Nanobody variants against a bacterial TfoX N-terminal domain-containing protein

The target, a TfoX N-terminal domain-containing protein: MAYDEEAAGRVRRCLSAIEGVTEIRMMGGLVFCVNGHMCCGVTGPALMVRVGPDRHAGALAEPSVRPLDIGGGRRPRAFVCVDPAGYADDAALAAWVGRGLAFVGSLAPKKTRQPKKRKPGTGG

The starting nanobody: QLQLVESGGGLVQAGGSMRLSCAASRNPFTFIMGWHRQAPGKQRELVAKIDVYGTDYADSVKGRFTISRDNTKNTVYLQMNSLKVEDTAVYYCAAYVYERKKIYWGQGTQVTVSS

In silico complex, binder last:
């Protein structure tokens, strides 16, 4: 598996009271989308969190945090990776997920449209 | 369902201090958490709120009340100092979900400030 399934389960539990959550497998990991916006995810052992461009530099200065780079110089707008020590306890994990939700909640909701063509979620 | 339970209210003399707690049945740190209050015959008003980035306060309590959270206990606190008779109200914990326009409310805890 290309992502830590226990960590993914923990993130799923953090999102259990949130409506409009979908899951997409992409880039060797699992991405949680909220109302059509990528919010957070798990790749290998690391948590990915969409903190947004204004919060990106501050988040990178925190312990256990590093940039997300998906190749070709491409950086999805203001994601960070959090290594396992940074989300080991449930409160720390919930706080990181909450940072993704805060950013996604600041975005306009996506209207129902034709499905995106890149990396669709293929569920088992 | 998210459930919120307030505790810590009661009777206190003016000038005194009191700490309210709000226990959440699930991780509250994915929400915007707040404290509201309602005096008899008045509308419920926001007192304080906290999210992952910071806090905000009503002008009437600024400098006297502090909202905080404990990452390990699913609990949000309201520390109330320099209490005044006009702080007498039922205090409610609230949680706001970003993609829903619904507020989850606790049952409330009475705070009575006597002169």
């Amino acid at each position: 598996m290309a992502y830590d399934e226990e960590a993914a389960g923990r993130v799923r539990r953090c999102l259990s009271a949130i409506e409009g959550v979908t899951e997409i497998r992409m880039m060797g990991g699992l991405v949680f989308c909220v109302n059509g916006h990528m919010c957070c995810g798990v790749t290998g052992p690391a948590l990915m969190v969409r903190v947004g461009p204004d919060r990106h530099a501050g988040a990178l200065a925190e312990p256990s945090v590093r940039p997300l780079d998906i190749g070709g110089g491409r950086r999805p707008r203001a994601f960070v990776c959090v290594d396992p020590a940074g989300y080991a306890d449930d409160a720390a994990l919930a706080a990181w997920v909450g940072r993704g939700l805060a950013f996604v909640g600041s975005l306009a909701p996506k209207k129902t449209r034709q499905p995106k063509k890149r990396k669709p979620g293929t569920g088992g | 369902q998210l459930q919120l339970v307030e505790s810590g209210g009661g009777l206190v003399q003016a000038g005194g201090s009191m700490r309210l707690s709000c226990a959440a049945s699930r991780n509250p740190f994915t929400f915007i958490m707040g404290w509201h209050r309602q005096a008899p015959g008045k509308q419920r008003e926001l007192v304080a709120k906290i999210d992952v980035y910071g806090t905000d306060y009503a002008d009437s309590v600024k400098g006297r009340f502090t909202i905080s959270r404990d990452n390990t206990k699913n609990t949000v606190y309201l520390q109330m100092n320099s209490l005044k008779v006009e702080d007498t109200a039922v205090y409610y914990c609230a949680a706001y979900v970003y993609e829903r326009k619904k507020i989850y409310w606790g049952q409330g805890t009475q705070v009575t400030v006597s002169s």

The site centred on a target helix presenting small and nonpolar residues: A94, A95, V97, G98, L101 and A102. Charged target residues R55 and R99 bordered this patch, as did a loop carrying A17 and E19. The nanobody met this surface with all three of its binding loops, CDR1 to CDR3. Numbering runs sequentially along each chain and follows no antibody scheme. All structures and binding outcomes here were computed, and none was measured. Each mutant was built from and compared with the baseline, the best design up to that point.

Carrying T30D, the binder was predicted to interact more weakly than the baseline. In CDR1, T30 had rested against target A94, V97 and L101. The mutant could not be placed reliably, but burying a carboxylate among nonpolar side chains would plausibly cost water contacts without replacing them.

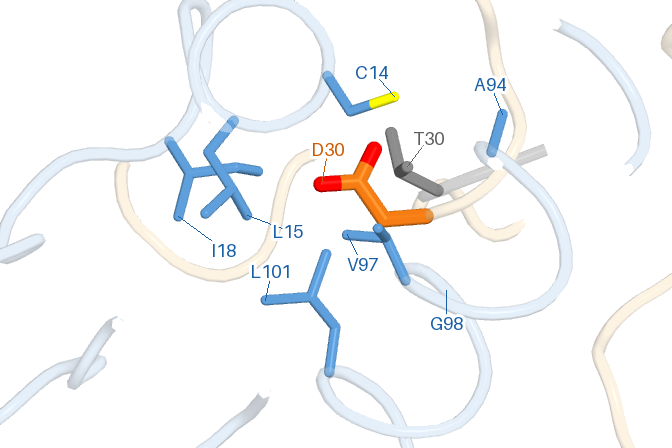
T30D overlaid on the earlier pose near target A94, V97 and L101, with the old side chain gray, the new one orange and target residues blue. The close-ups each come from a single predicted structure, whose polar contacts are dashed; a bond that most other predictions lack is treated as absent in the text.

If tested, F29L was expected to come out behind the baseline. The CDR1 phenylalanine had covered target A94 and A95, and no dependable pose emerged with leucine. Alanines leave a shallow surface, which the smaller side chain may have covered less well in this version of the loop.

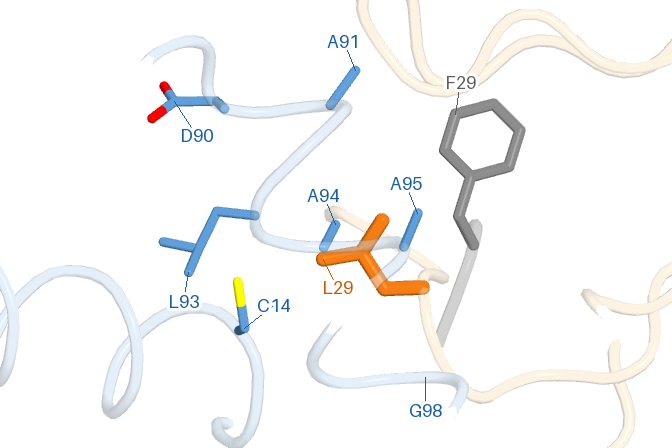
F29L overlaid on the earlier pose beside target A91, A94 and A95.

Against the target, Y98F made for a worse predicted binder. Y98 in CDR3 had lain against target L101 and A102. Phenylalanine keeps the ring and drops only the hydroxyl, but no hydrogen bond had been identified for that group and the mutant's placement was uncertain, so the contacts did not explain the loss.

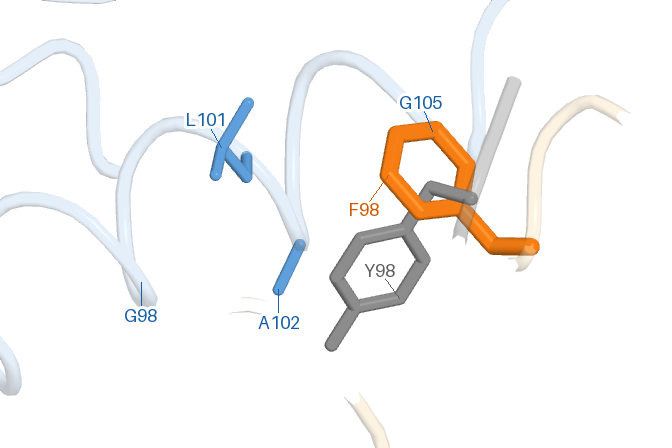
Y98F with target G98, L101, A102 and G105.

Modelled binding worsened with T30I. Isoleucine might seem suited to the threonine's nonpolar neighbours, target A94, V97 and L101, yet it gave no trustworthy pose. Extra hydrophobicity was apparently insufficient, perhaps because isoleucine adds bulk while keeping a restrictive branch next to the backbone.

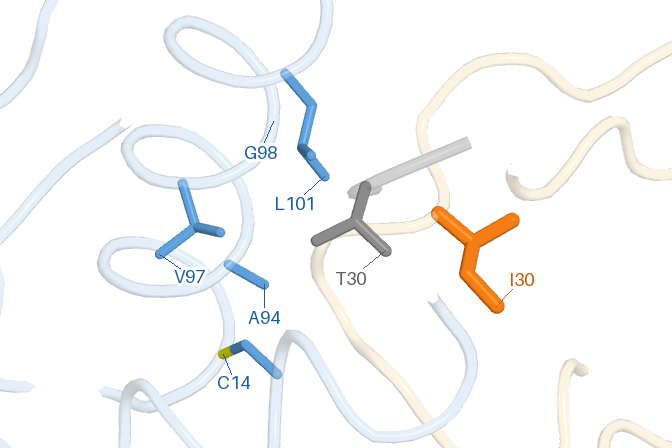
T30I overlaid on the earlier pose among target C14, A94, V97 and L101.

As a variant of the baseline, F31M with Y53F was computed to be a weaker binder. F31 had touched target A17, while Y53 in CDR2 had leaned on target R55 and R99. One edit exchanged a ring for a flexible chain, and the other removed a hydroxyl beside the arginines. The resulting pose was unresolved, and either edit could have been responsible.

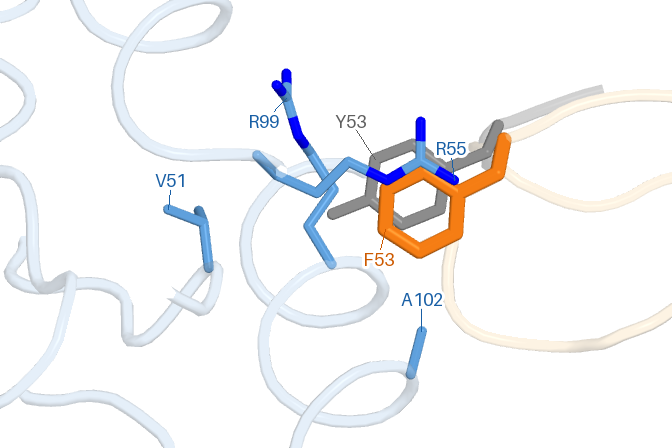
Y53F overlaid on the earlier pose near target R55 and R99.

F29P with Y53T likely made the binder looser than the baseline, according to the prediction. The pair removed the rings that had met target A94 and A95 and target R55 and R99, and no reliable arrangement took their place. Proline also constrains the backbone, though its effect could not be separated from that of the short threonine.

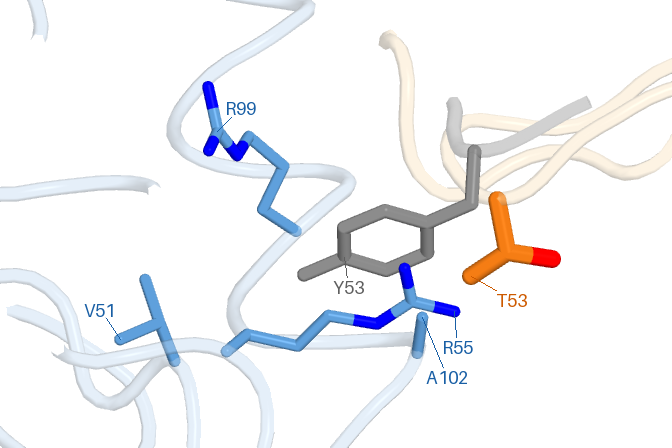
Y53T overlaid on the earlier pose near target V51, R55 and R99.

Carrying R26Y, the binder formed a weaker modelled interaction than the baseline. R26 in CDR1 had made a hydrogen bond to target S16. A rigid aromatic ring may have fitted this spot less easily than flexible arginine, although the tyrosine's contacts could not be established.

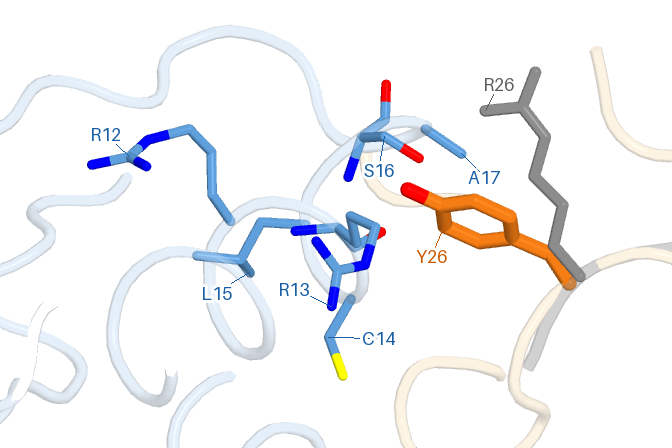
R26Y overlaid on the earlier pose beside target S16 and A17.

R26H with Y53K was predicted to fall behind the baseline if tested. Histidine might not reach target S16 as arginine had, and lysine would bring a positive charge to where tyrosine had met target R55 and R99. Without a credible pose, both explanations remained guesses.

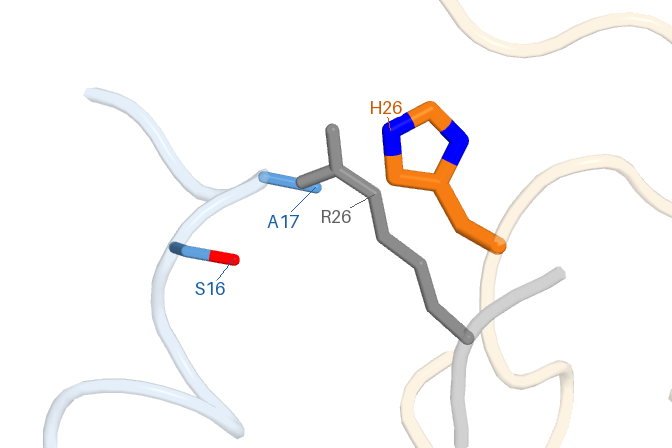
R26H with target S16 and A17.

Against the target, V52Y made for a worse binder in the calculation. V52 in CDR2 had sat against target G98 and R99. Glycine lets a partner come very close to a helix, so tyrosine was possibly too large here, though the mutant gave no firm pose to confirm this.

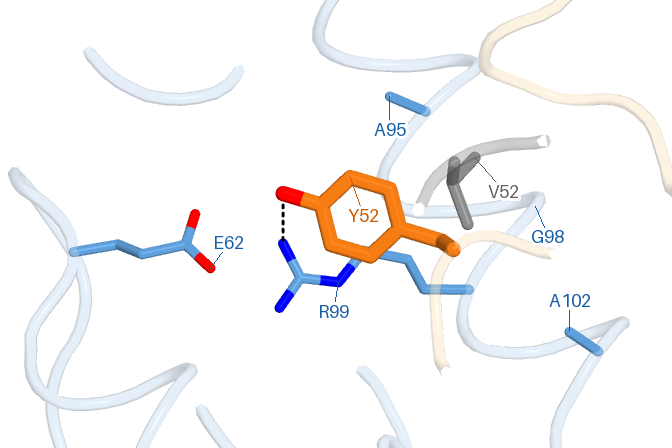
V52Y with target A95, G98, R99 and A102.

Predicted binding worsened with Y53K alone, so this edit was unfavourable even without R26H. The complex was again poorly defined. An aromatic ring can lie favourably against arginines such as target R55 and R99, whereas lysine would probably be repelled by them.

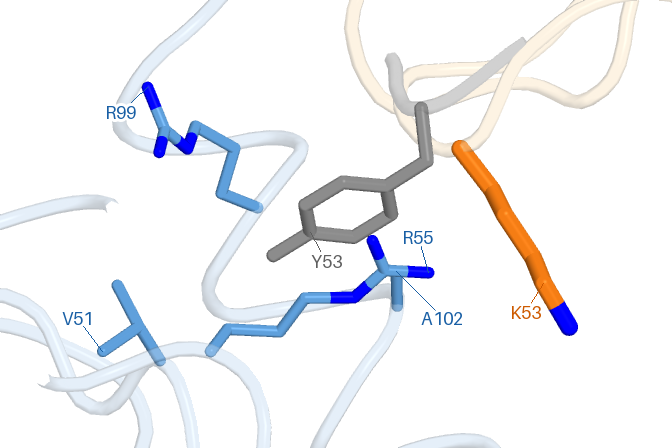
Y53K overlaid on the earlier pose near target R55 and R99.

As a variant of the baseline, T30L with E99G was predicted to be a far stronger binder, and both edits were carried forward. L30 kept the threonine's contacts with target A94, V97 and L101 and also reached target C14. Leucine branches farther from the backbone than isoleucine, which may have suited this patch. In CDR3, E99 had only brushed target E19, V34 and N35, and G99 merely grazed target G105. Removing an acid near target E19 may have eased repulsion. Elsewhere, binder K102 gained a salt bridge to that glutamate, binder R100 a hydrogen bond to target N35, and binder R26 a contact with target A17. Neither edit was tried alone, so the credit belonged to the pair.

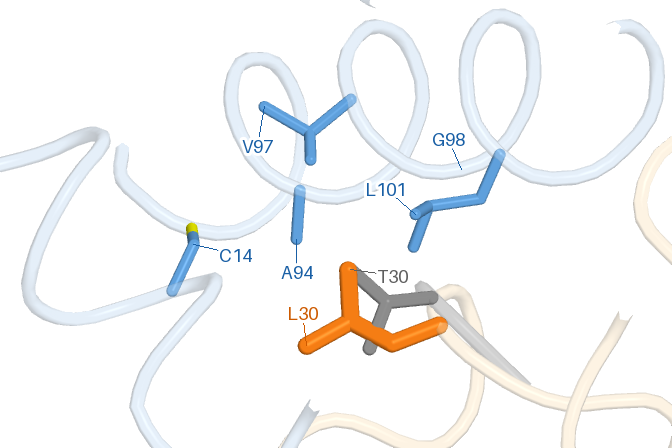
T30L with target C14, A94, V97 and L101.

Y53G was expected to make the binder far looser than this new baseline. Glycine left nothing to lie against target R55 and R99, and the mutant had no convincing placement. Lost ring contacts, perhaps with a floppier CDR2, could account for the drop.

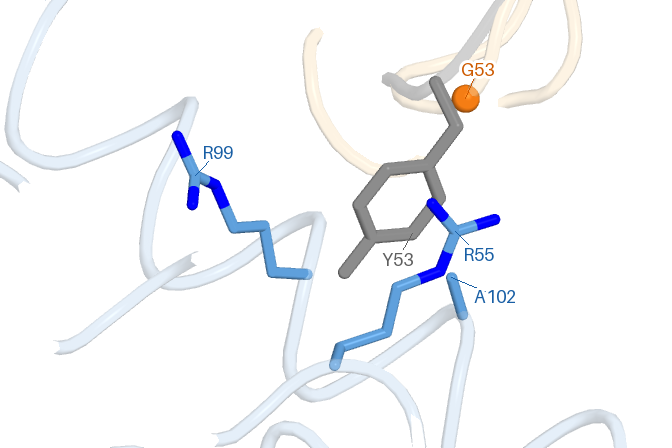
Y53G overlaid on the earlier pose near target R55, R99 and A102.

Carrying N27Y, the binder roughly matched the baseline in predicted binding, and the edit was not kept. N27 in CDR1 had touched target A94, and tyrosine reached both that residue and target D90. The added contact brought no clear benefit, suggesting a peripheral position.

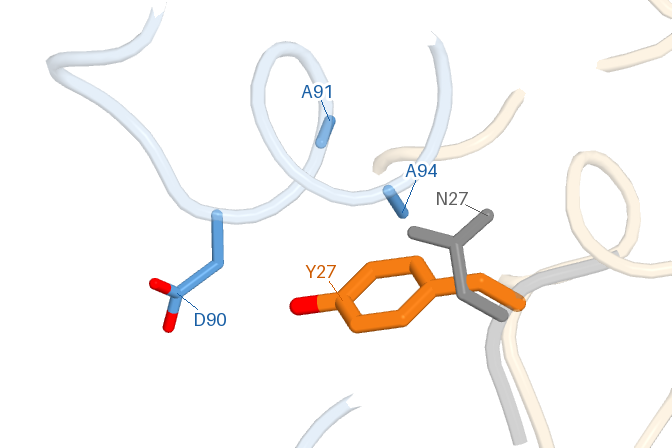
N27Y with target D90, A91 and A94.

If tested, Y98L was expected to finish far behind the baseline. Leucine met target G105 and S106 in place of L101 and A102. Binder R100 and K102 both lost their salt bridges to target E19, and binder N27 left target A94. The tyrosine may therefore have helped position CDR3 so that its charged residues could reach their partner.

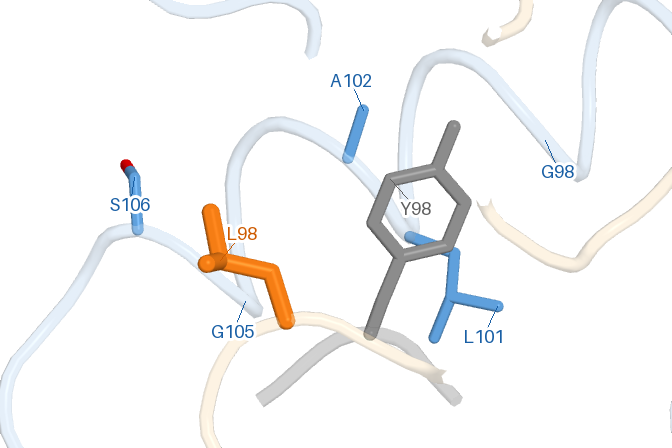
Y98L with target L101, A102, G105 and S106.

Against the target, G99N with R100F made for a worse computed binder. Where glycine had grazed target G105, N99 formed a hydrogen bond to its backbone. F100 settled against target V34 and V104, giving up the arginine's salt bridge to target E19 and hydrogen bond to target N35. Packing also shifted elsewhere, with binder L30 trading target A94 for I18 and binder R26 losing target A17. The new contacts seemingly did not repay the lost ones, though neither edit could be blamed alone.

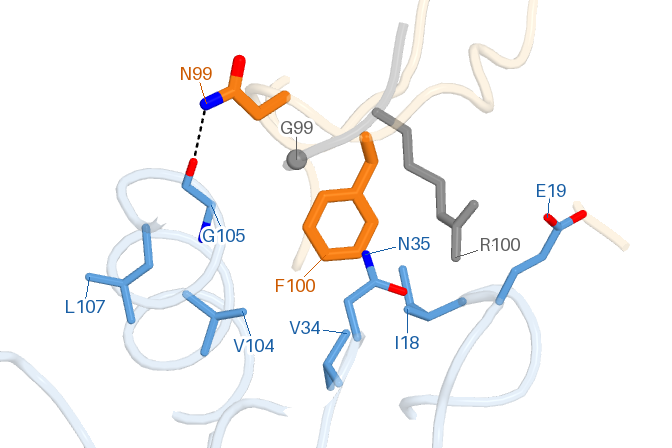
G99N and R100F with target E19, V34, N35, V104 and G105.

Modelled binding with F29L improved this time, and the edit joined the baseline. Leucine touched target A94 and A95 just as phenylalanine had, while binder V52 shifted from target G98 to A95. Those contacts did not explain the gain. The same edit had been unfavourable before T30L and E99G, so its value depended on that background, possibly because neighbouring L30 changed how CDR1 sat on the helix.

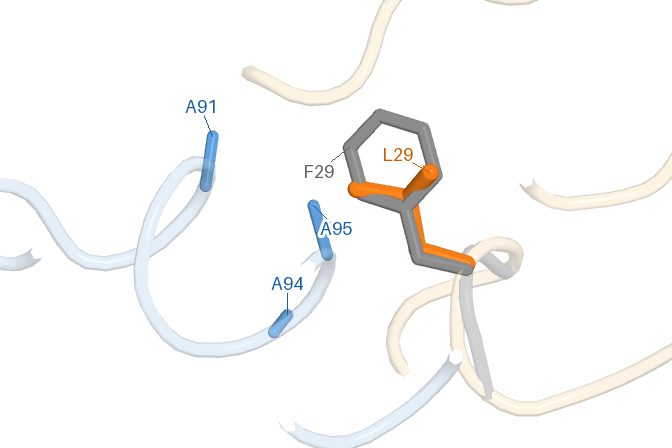
F29L with target A91, A94 and A95.

R26V was predicted to make the binder tighter than the baseline, and it too was kept. By this stage the arginine was resting on target A17, and valine did the same. A compact nonpolar side chain may supply that contact at less cost than a long, charged one that must be held still.

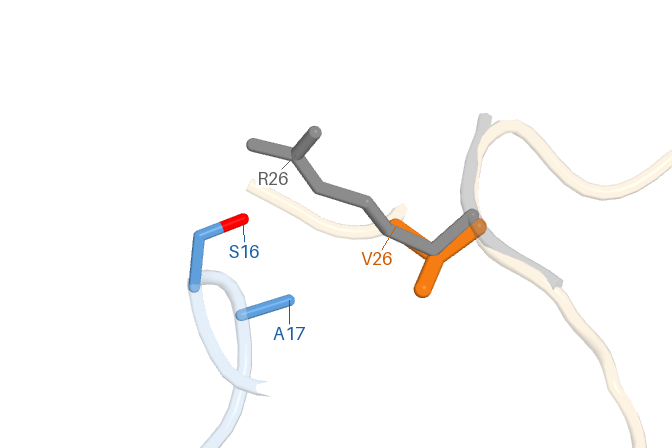
R26V with target S16 and A17.

Carrying V26R and V52I, the binder formed a far weaker predicted interaction than the baseline. The restored arginine still met target A17. In this baseline V52 had touched target G98 and R99, whereas I52 touched target A95 and R99, and binder K102 lost its salt bridge to target E19. Undoing R26V probably explained part of the loss, and its size suggested that extra bulk at position 52 contributed too.

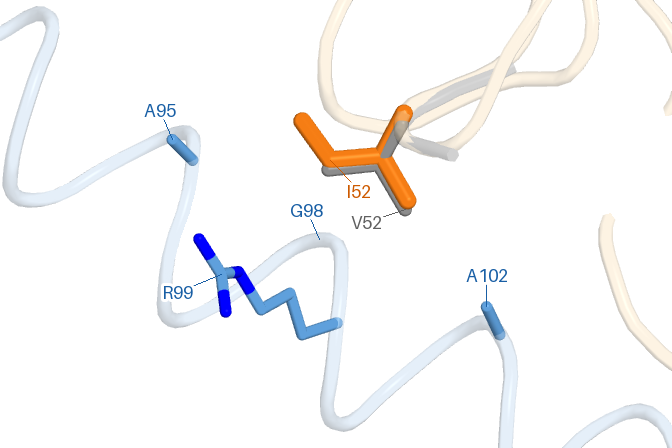
V52I with target A95, G98, R99 and A102.

The best design overall carried R26V, F29L, T30L and E99G, and was predicted to bind far better than the start, with a confidently modelled interface.

Its sequence: QLQLVESGGGLVQAGGSMRLSCAASVNPLLFIMGWHRQAPGKQRELVAKIDVYGTDYADSVKGRFTISRDNTKNTVYLQMNSLKVEDTAVYYCAAYVYGRKKIYWGQGTQVTVSS

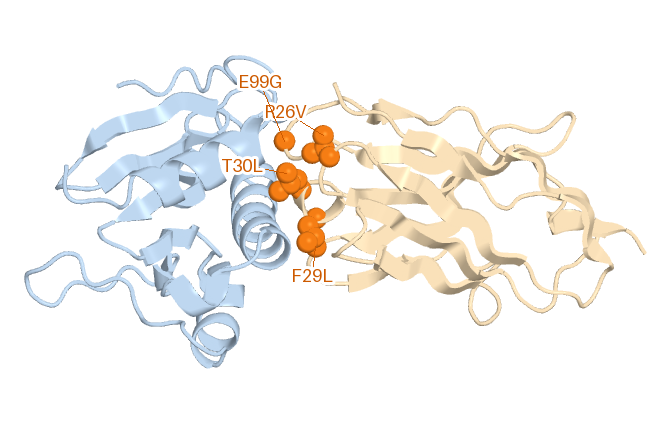
The whole final complex, with the target pale blue, the binder pale orange and the side chains that differ from the start as orange spheres.

Taken together, the predictions favoured aliphatic side chains in CDR1: V26 against target A17, L29 against target A94 and A95, and L30 among target C14, I18, V97 and L101, with binder F31 also touching target I18. L29 helped only once L30 and G99 were present. In CDR2 they favoured a small valine at 52 against target G98 and R99, and tyrosine at 53, which lay against target R55 and R99 and hydrogen-bonded to the latter in the final model. In CDR3 they favoured Y98 on target L101 and A102, glycine at 99 as introduced alongside L30, and positively charged R100 and K102 paired with target E19. They argued against aspartate or isoleucine at binder position 30, tyrosine at 26, added bulk at 52, a positive charge at 53, replacing Y53 or Y98, and edits that broke the salt bridges to target E19.